A minibinder for an archaeal NUDIX hydrolase

A tyrosine, set on a strand beside valines and a threonine, is the landmark of this site on a NUDIX hydrolase from a Candidatus Woesearchaeota archaeon. A 70-residue minibinder was altered against it step by step. Every structure and binding outcome here came from computational prediction, and none was measured.

Target: MPPRSELPLRLNCEGYFLDQKGYILAQDSGKGYLLFPGGGIEPGEPAEKAILRETIEETGAVVTNLVFLGMLKVRWGPTWAKTEKQRQRYQHYQGDEMHFFTGTIVYFDTLQSEEDSWGGQKLMPLQEAITFLERQPHTPEEQAYRAAQLQYLKSLVKINGIWDVHKNP

Starting binder: RRERRRRLIDALLELNDIYLEARSSGVSAKDAAKFVIEKFGGSLDPDILRKIVDFFYRDADNNRFFRFAQ

Structure prediction before any mutation:
């Protein structure tokens, strides 16, 4: 059995996608954190393809204008795994290599999302998502990941705020 | 179904690359959209192409995401 330091990182992706009104594709999990589209990158699959695939599959959202925001390596501690699926992953991977993206929602394709695990509301105001993340408690092990999420969402407010001009419609 | 989803994803990747490459070369958002349309005009499902064309011509702030690309 190889030591954990020799195990690979699991290739993973997450996306922050806005509609033309500045709403973000996100959902309250009901467990104190927000869900964003994303998931595992398949062997040989470019990260850009993975995030487009996961986003359509989970939400039905067809996105374009895809921009890579950055990458973060996260190592899992001994208490990370809470489910049997996670315990299996813990045995094969030392952590995640997270690839982060943003882009714009073109439309929703309900036929493509038949296995959509996101029931209910799929969009929220970007500021609401930021406020949620600012109030969310997190462990020291989560700090880097949560800071990255917040930093990326805040960077979108600056761009989105240029659009949101009340004065002269 | 899955085949249609795969074709859509592949087209979105190629379209995104062409658009961003044009924008990084100094091409306006409107002219970059024209390059995309000319490249893909005969190769995409017409309903999908129409939605993409409508997006590019109506999205006055395509520049907002370009600033994160390299």
């Amino acid at each position: 059995m190889p030591p954990r330091s020799e195990l690979p990182l699991r290739l993973n992706c997450e996306g922050y996608f806005l509609d033309q009104k500045g709403y973000i594709l996100a959902q309250d999990s009901g467990k104190g954190y927000l869900l964003f589209p994303g998931g595992g990158i398949e062997p040989g699959e470019p990260a850009e393809k993975a995030i487009l695939r996961e986003t359509i599959e989970e939400t039905g959202a067809v996105v374009t204008n895809l921009v890579f925001l950055g990458m973060l390596k996260v190592r899992w501690g001994p208490t990370w795994a809470k489910t049997e699926k996670q315990r299996q992953r813990y045995q094969h991977y030392q952590g995640d290599e997270m690839h982060f993206f943003t882009g714009t929602i073109v439309y929703f394709d309900t036929l493509q999302s038949e296995e959509d695990s996101w029931g209910g509301q799929k969009l929220m105001p970007l500021q609401e998502a930021i406020t949620f993340l600012e109030r969310q408690p997190h462990t020291p092990e989560e700090q880097a990941y949560r800071a990255a999420q917040l930093q990326y969402l805040k960077s979108l407010v600056k761009i989105n705020g240029i659009w949101d001009v009340h004065k002269n419609p | 179904r899955r085949e249609r989803r795969r074709r859509l994803i592949d087209a979105l990747l190629e379209l995104n690359d062409i658009y961003l490459e044009a924008r990084s070369s100094g091409v306006s958002a409107k002219d970059a959209a024209k390059f995309v349309i000319e490249k893909f005009g005969g190769s995409l499902d017409p309903d999908i192409l129409r939605k993409i064309v409508d997006f590019f011509y109506r999205d006055a702030d395509n520049n907002r995401f370009f600033r994160f690309a390299q």

At the start, the binder's first helix laid R5, I9 and L13 along a target helix running through E48, K49, L52, R53, I56 and E57. From the binder's third helix, K51 met that tyrosine, Y107, and F55 covered the target's T64, T104 and V106.

1. R58W was predicted to be helpful. The arginine, on the third helix, had only grazed the target's Q20, whereas tryptophan rested against both Q20 and W163, and the binder settled a little differently. A broad aromatic ring probably suited this edge better than a flexible, charged chain. This design became the running best.

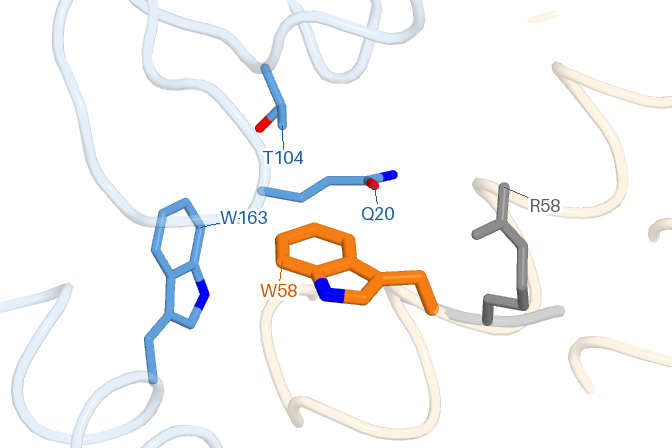
R58W beside the target's Q20, T104 and W163, with the old side chain gray, the new one orange and target residues blue. Throughout, dashed lines are the polar contacts of just the one model drawn; the discussion ignores those that don't recur across predictions.

2. R67K left predicted affinity about the same. This loop position traded the target's I159 for I162, so one long, positive side chain seemed as good as the other. The running best kept its arginine.

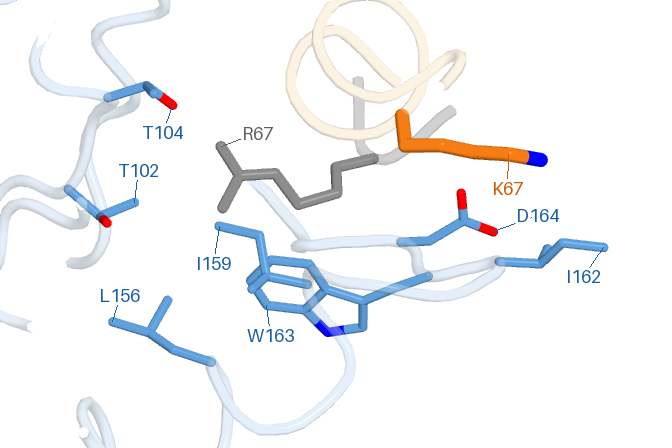
R67K near the target's I159, I162 and W163.

3. R4T+L13F+R67N was predicted to be very harmful and was dropped. No reliable complex emerged. Threonine could not reproduce the salt bridge from binder R4 to target D109, and phenylalanine may have been too bulky where leucine had fitted against the target's E48, K49 and L52. The share of each replacement remained unknown.

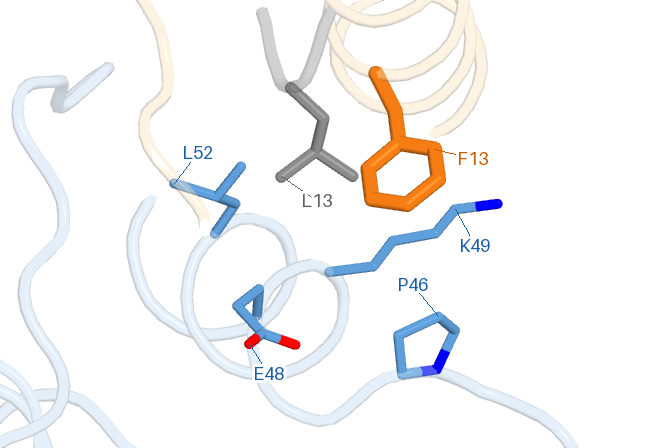
L13F with the target's E48, K49 and L52.

4. With L8R+L12P+K51Q+W58N, predicted affinity decreased sharply, and the running best stood. The binder could not be placed with confidence. Proline probably disrupted the first helix where leucine had met the target's V62, while arginine brought charge near that same valine. The side chains lying on the target's Y107 and W163 were also exchanged for smaller polar ones.

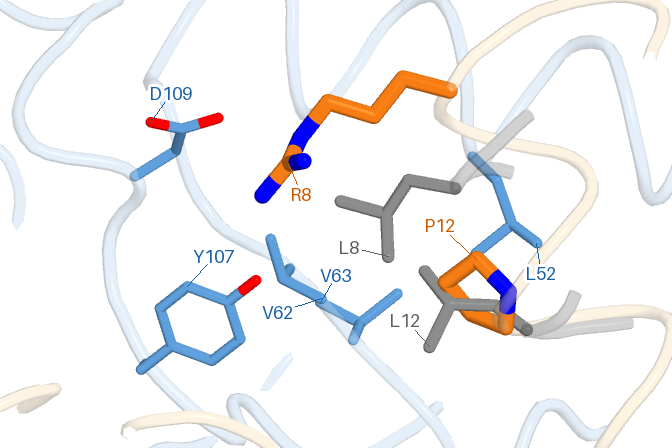
L8R and L12P, laid onto the earlier design's pose, near the target's L52, V62 and Y107.

5. N62R+F66V+F68N was predicted to be harmful and was set aside. Its placement was uncertain too. Binder F68 had leaned on the target's V67, and asparagine offered less nonpolar surface. F66 had no lasting target contact and N62 only brushed the target's I162, so the contacts explained little more.

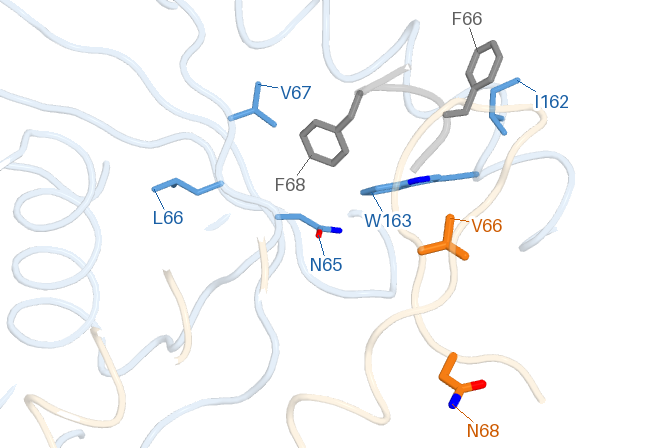
F68N and F66V, laid onto the earlier design's pose, near the target's N65, V67 and W163.

6. Predicted affinity increased with I48A+N62Q, and both were carried forward. Alanine nearly gave up isoleucine's contact with the target's Y107, and glutamine merely skimmed the target's H166. But the binder moved, bringing its L12, Y19 and F66 against the target's L52, N65 and T104, respectively. The benefit may have come from that reseating.

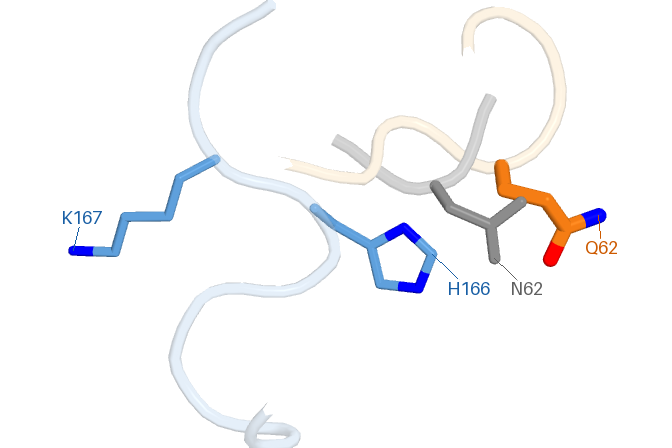
N62Q near the target's H166 and K167.

7. A48L+R67E decreased predicted affinity and was not kept. Leucine restored contact with the target's Y107, but binder L12 and F66 lost the partners they had just gained. Glutamate gave up a faint touch on the target's I159. Together with the previous step, this suggested that bulk at position 48 hindered seating elsewhere, although neither step isolated it.

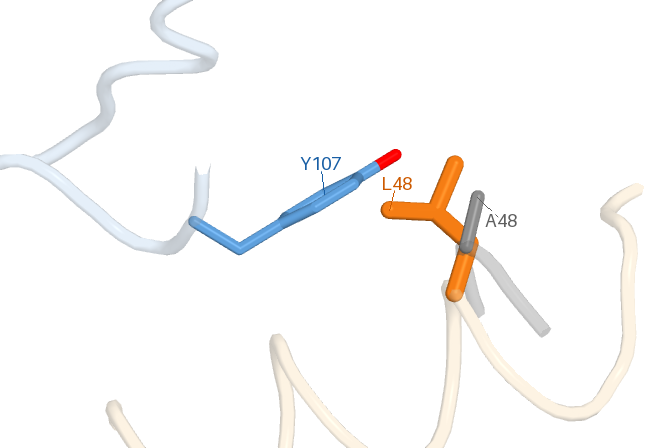
A48L beside the target's Y107.

8. F55L+F68Q was predicted to be harmful, leaving the running best unchanged. Leucine kept the target's T64 and T104 and reached Q20, but let go of V106, while glutamine lost the target's V67 and L69. The binder also slid, separating its L12 from the target's L52. Either ring may have been covering surface that its replacement could not.

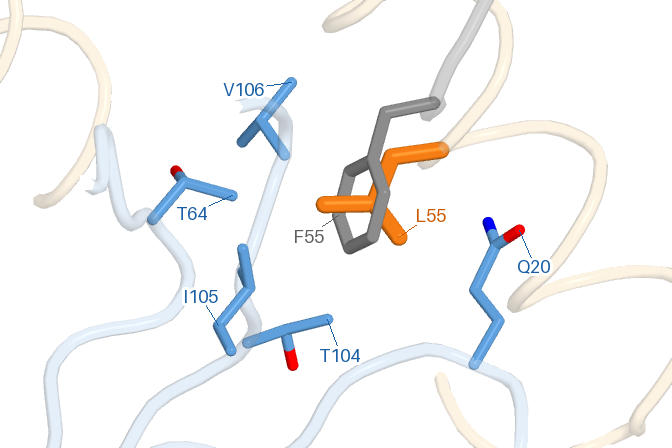
F55L among the target's Q20, T64, T104 and V106.

9. Y19K+K51R+D59E brought a large increase in predicted affinity and gave a new running best. Lysine at 19 hydrogen-bonded to the target's N65, where tyrosine had simply rested. Glutamate at 59, longer than the idle aspartate, bonded to N65 as well, and arginine at 51 stayed on the target's Y107. Satisfying the asparagine's amide from two helices was a plausible cause, though the binder also shifted and lost the salt bridge from its D10 to the target's K49.

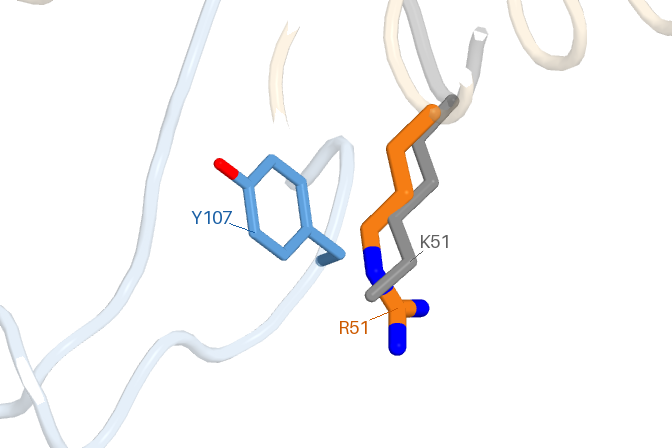
K51R against the target's Y107.

10. R5L+I9V+V27L+D47E was predicted to be helpful, and all four joined the running best. Arginine at 5 had formed salt bridges with the target's E57 and E114 and hydrogen bonds with Q112. Leucine gave those up, staying on I56 and E57 and adding L111. Valine at 9 released the target's I56, which binder L8 now reached, while positions 27 and 47 made no lasting contact. Nonpolar packing may have been worth more here than salt bridges that compete with water.

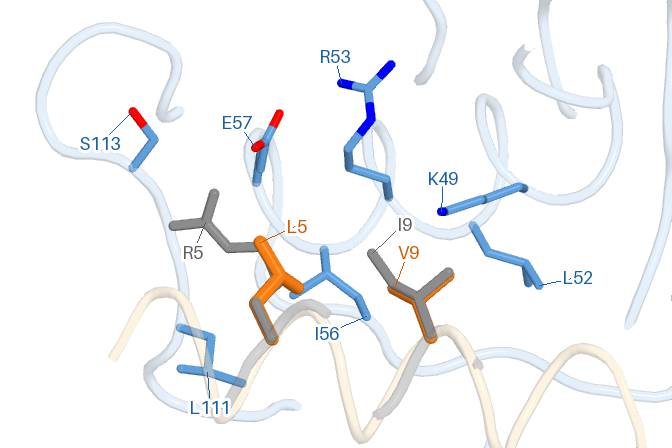
R5L and I9V along the target's K49, L52, R53, I56, E57 and L111.

11. R1S+I37T+A48T was predicted to be harmless, but gained nothing and was left behind. Serine lost arginine's hydrogen bond to the backbone of the target's T110 and its contact with L111, while binder N16 gained a bond to the backbone of target N65. Position 37 stayed clear of the target, and threonine at 48, still fairly small, grazed Y107 as alanine had.

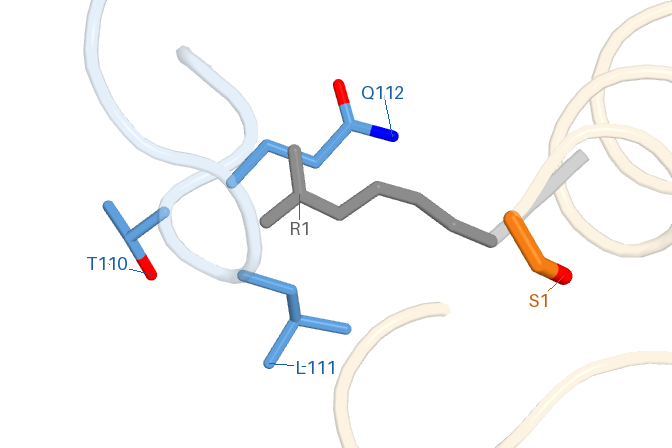
R1S near the target's T110, L111 and Q112.

12. Predicted affinity decreased steeply with V9Y+F55R+E59L, which was discarded. No dependable arrangement was found. Tyrosine may have crowded the target's K49, L52 and R53, arginine put charge where phenylalanine had covered the target's T64 and V106, and leucine could not hydrogen-bond to the target's N65. Any of these could have contributed.

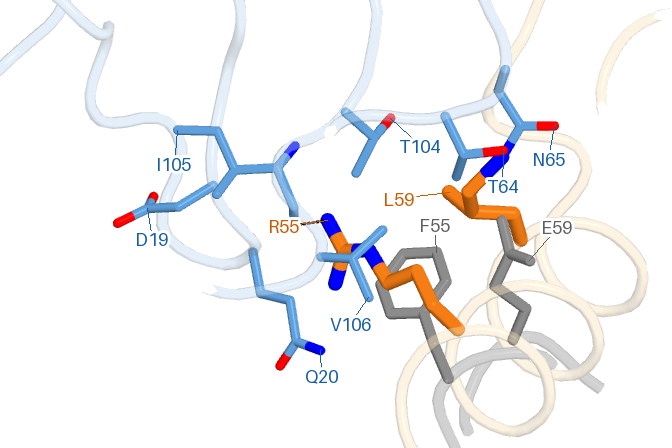
F55R and E59L near the target's T64, N65 and V106.

13. L12E+L15A+F55K+Q70M was also predicted to be very harmful, and the running best held. With the complex uncertain, only the earlier contacts offered clues. Binder L12 had sat against the target's L52 and V62, and binder F55 against T64 and V106. Burying charges on those largely nonpolar patches would probably be costly. Positions 15 and 70 had little or no contact to lose.

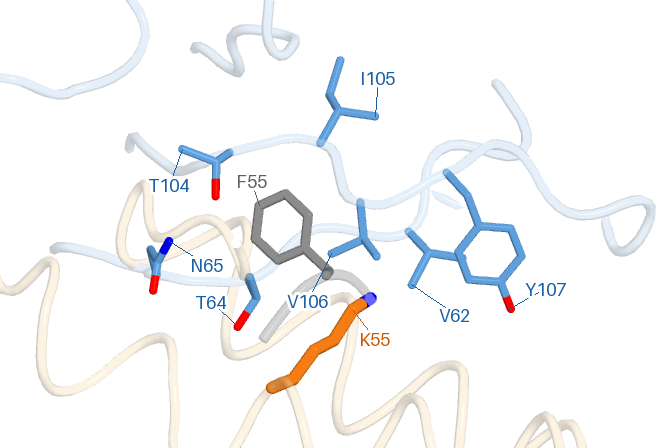
F55K, laid onto the earlier design's pose, near the target's T64, T104 and V106.

14. I52R alone caused a large decrease in predicted affinity and was not adopted. Isoleucine had only brushed the target's V106. Arginine reached both V106 and Y107, but the binder moved and its R51 came off Y107. The long, charged newcomer apparently displaced its neighbour, and may have weakened the binder's own packing, despite touching more of the target.

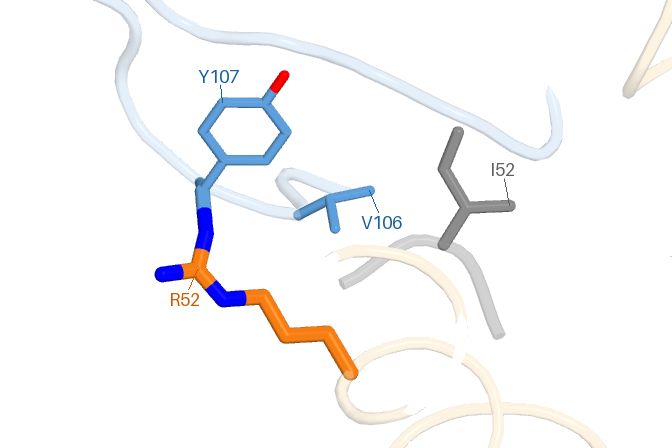
I52R by the target's V106 and Y107, with the old binder laid onto the new pose.

15. L5K+F55I was predicted to be strongly harmful, so neither was kept. Lysine regained a salt bridge with the target's E57 but lost L111, as did binder R1. Isoleucine held the target's V106 and exchanged T64 for T104. This fitted a preference for leucine at 5 and a flat ring at 55, without separating the two.

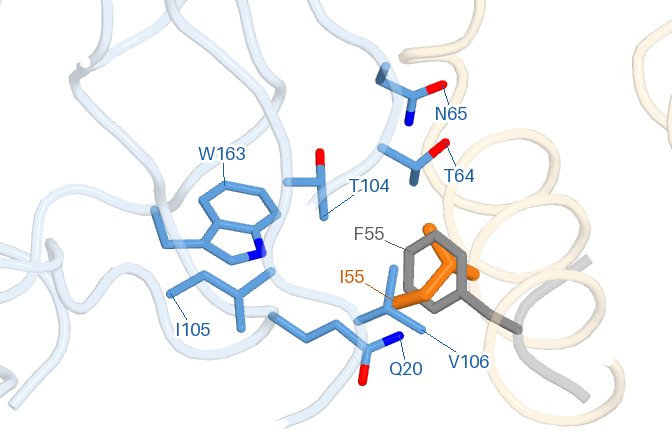
F55I among the target's T64, T104 and V106.

16. With D10S+N16T+E59K+R64N, predicted affinity decreased greatly, and the running best remained. Threonine lost asparagine's contact with the target's N65 and its hydrogen bond to the backbone of L66, and lysine at 59 made no bond to N65. Asparagine at 64 left the target's W163, while serine gave up only a faint contact with the target's K49. The loosened polar network around N65 was a likely contributor.

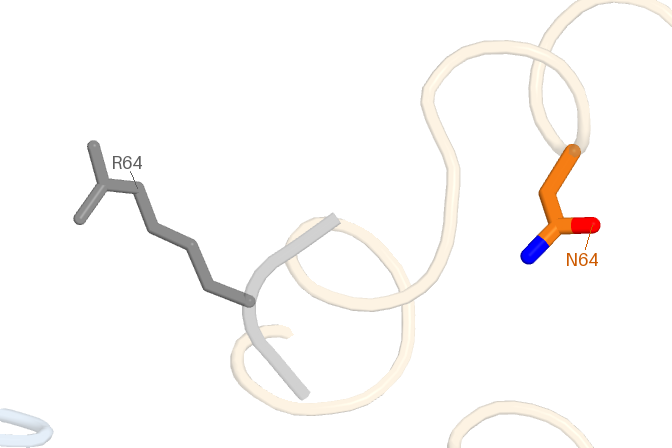
R64N, with the old binder laid onto the new pose and no target residue close enough to be drawn.

The best design overall came from step 10 and carried the replacements of steps 1, 6, 9 and 10. Its modelled interface was confident, and its predicted affinity was far above that of the start.

Final binder: RRERLRRLVDALLELNDIKLEARSSGLSAKDAAKFVIEKFGGSLDPEALRRIVDFFYWEADQNRFFRFAQ

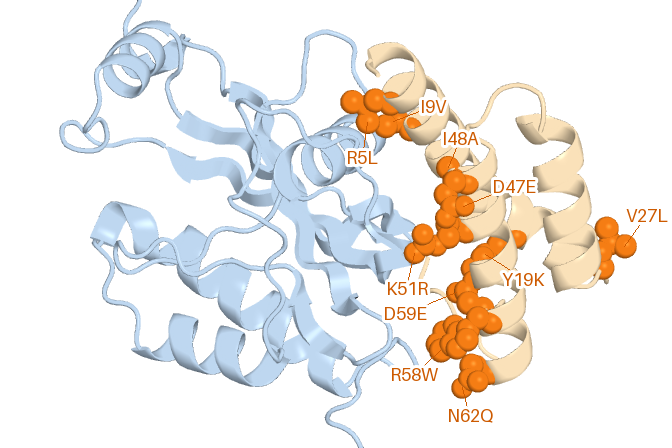
The final complex, with the target pale blue, the binder pale orange and side chains that differ from the start as orange spheres.

For this target, the predictions favored modest aliphatic side chains at binder positions 5, 8, 9, 12 and 13, over the target's L52, I56, V62 and L111. They favored phenylalanine at 55 over T64 and V106, tryptophan at 58 against Q20 and W163, and arginine at 51 on Y107. Around the target's N65 and L66, they favored hydrogen-bonding partners: binder N16, K19 and E59. They disfavored arginine at 52 and, on the less certain evidence of combined replacements, charge at 12 or 55, proline in the first helix, aromatic bulk at 9 or 13, and a large side chain at 48.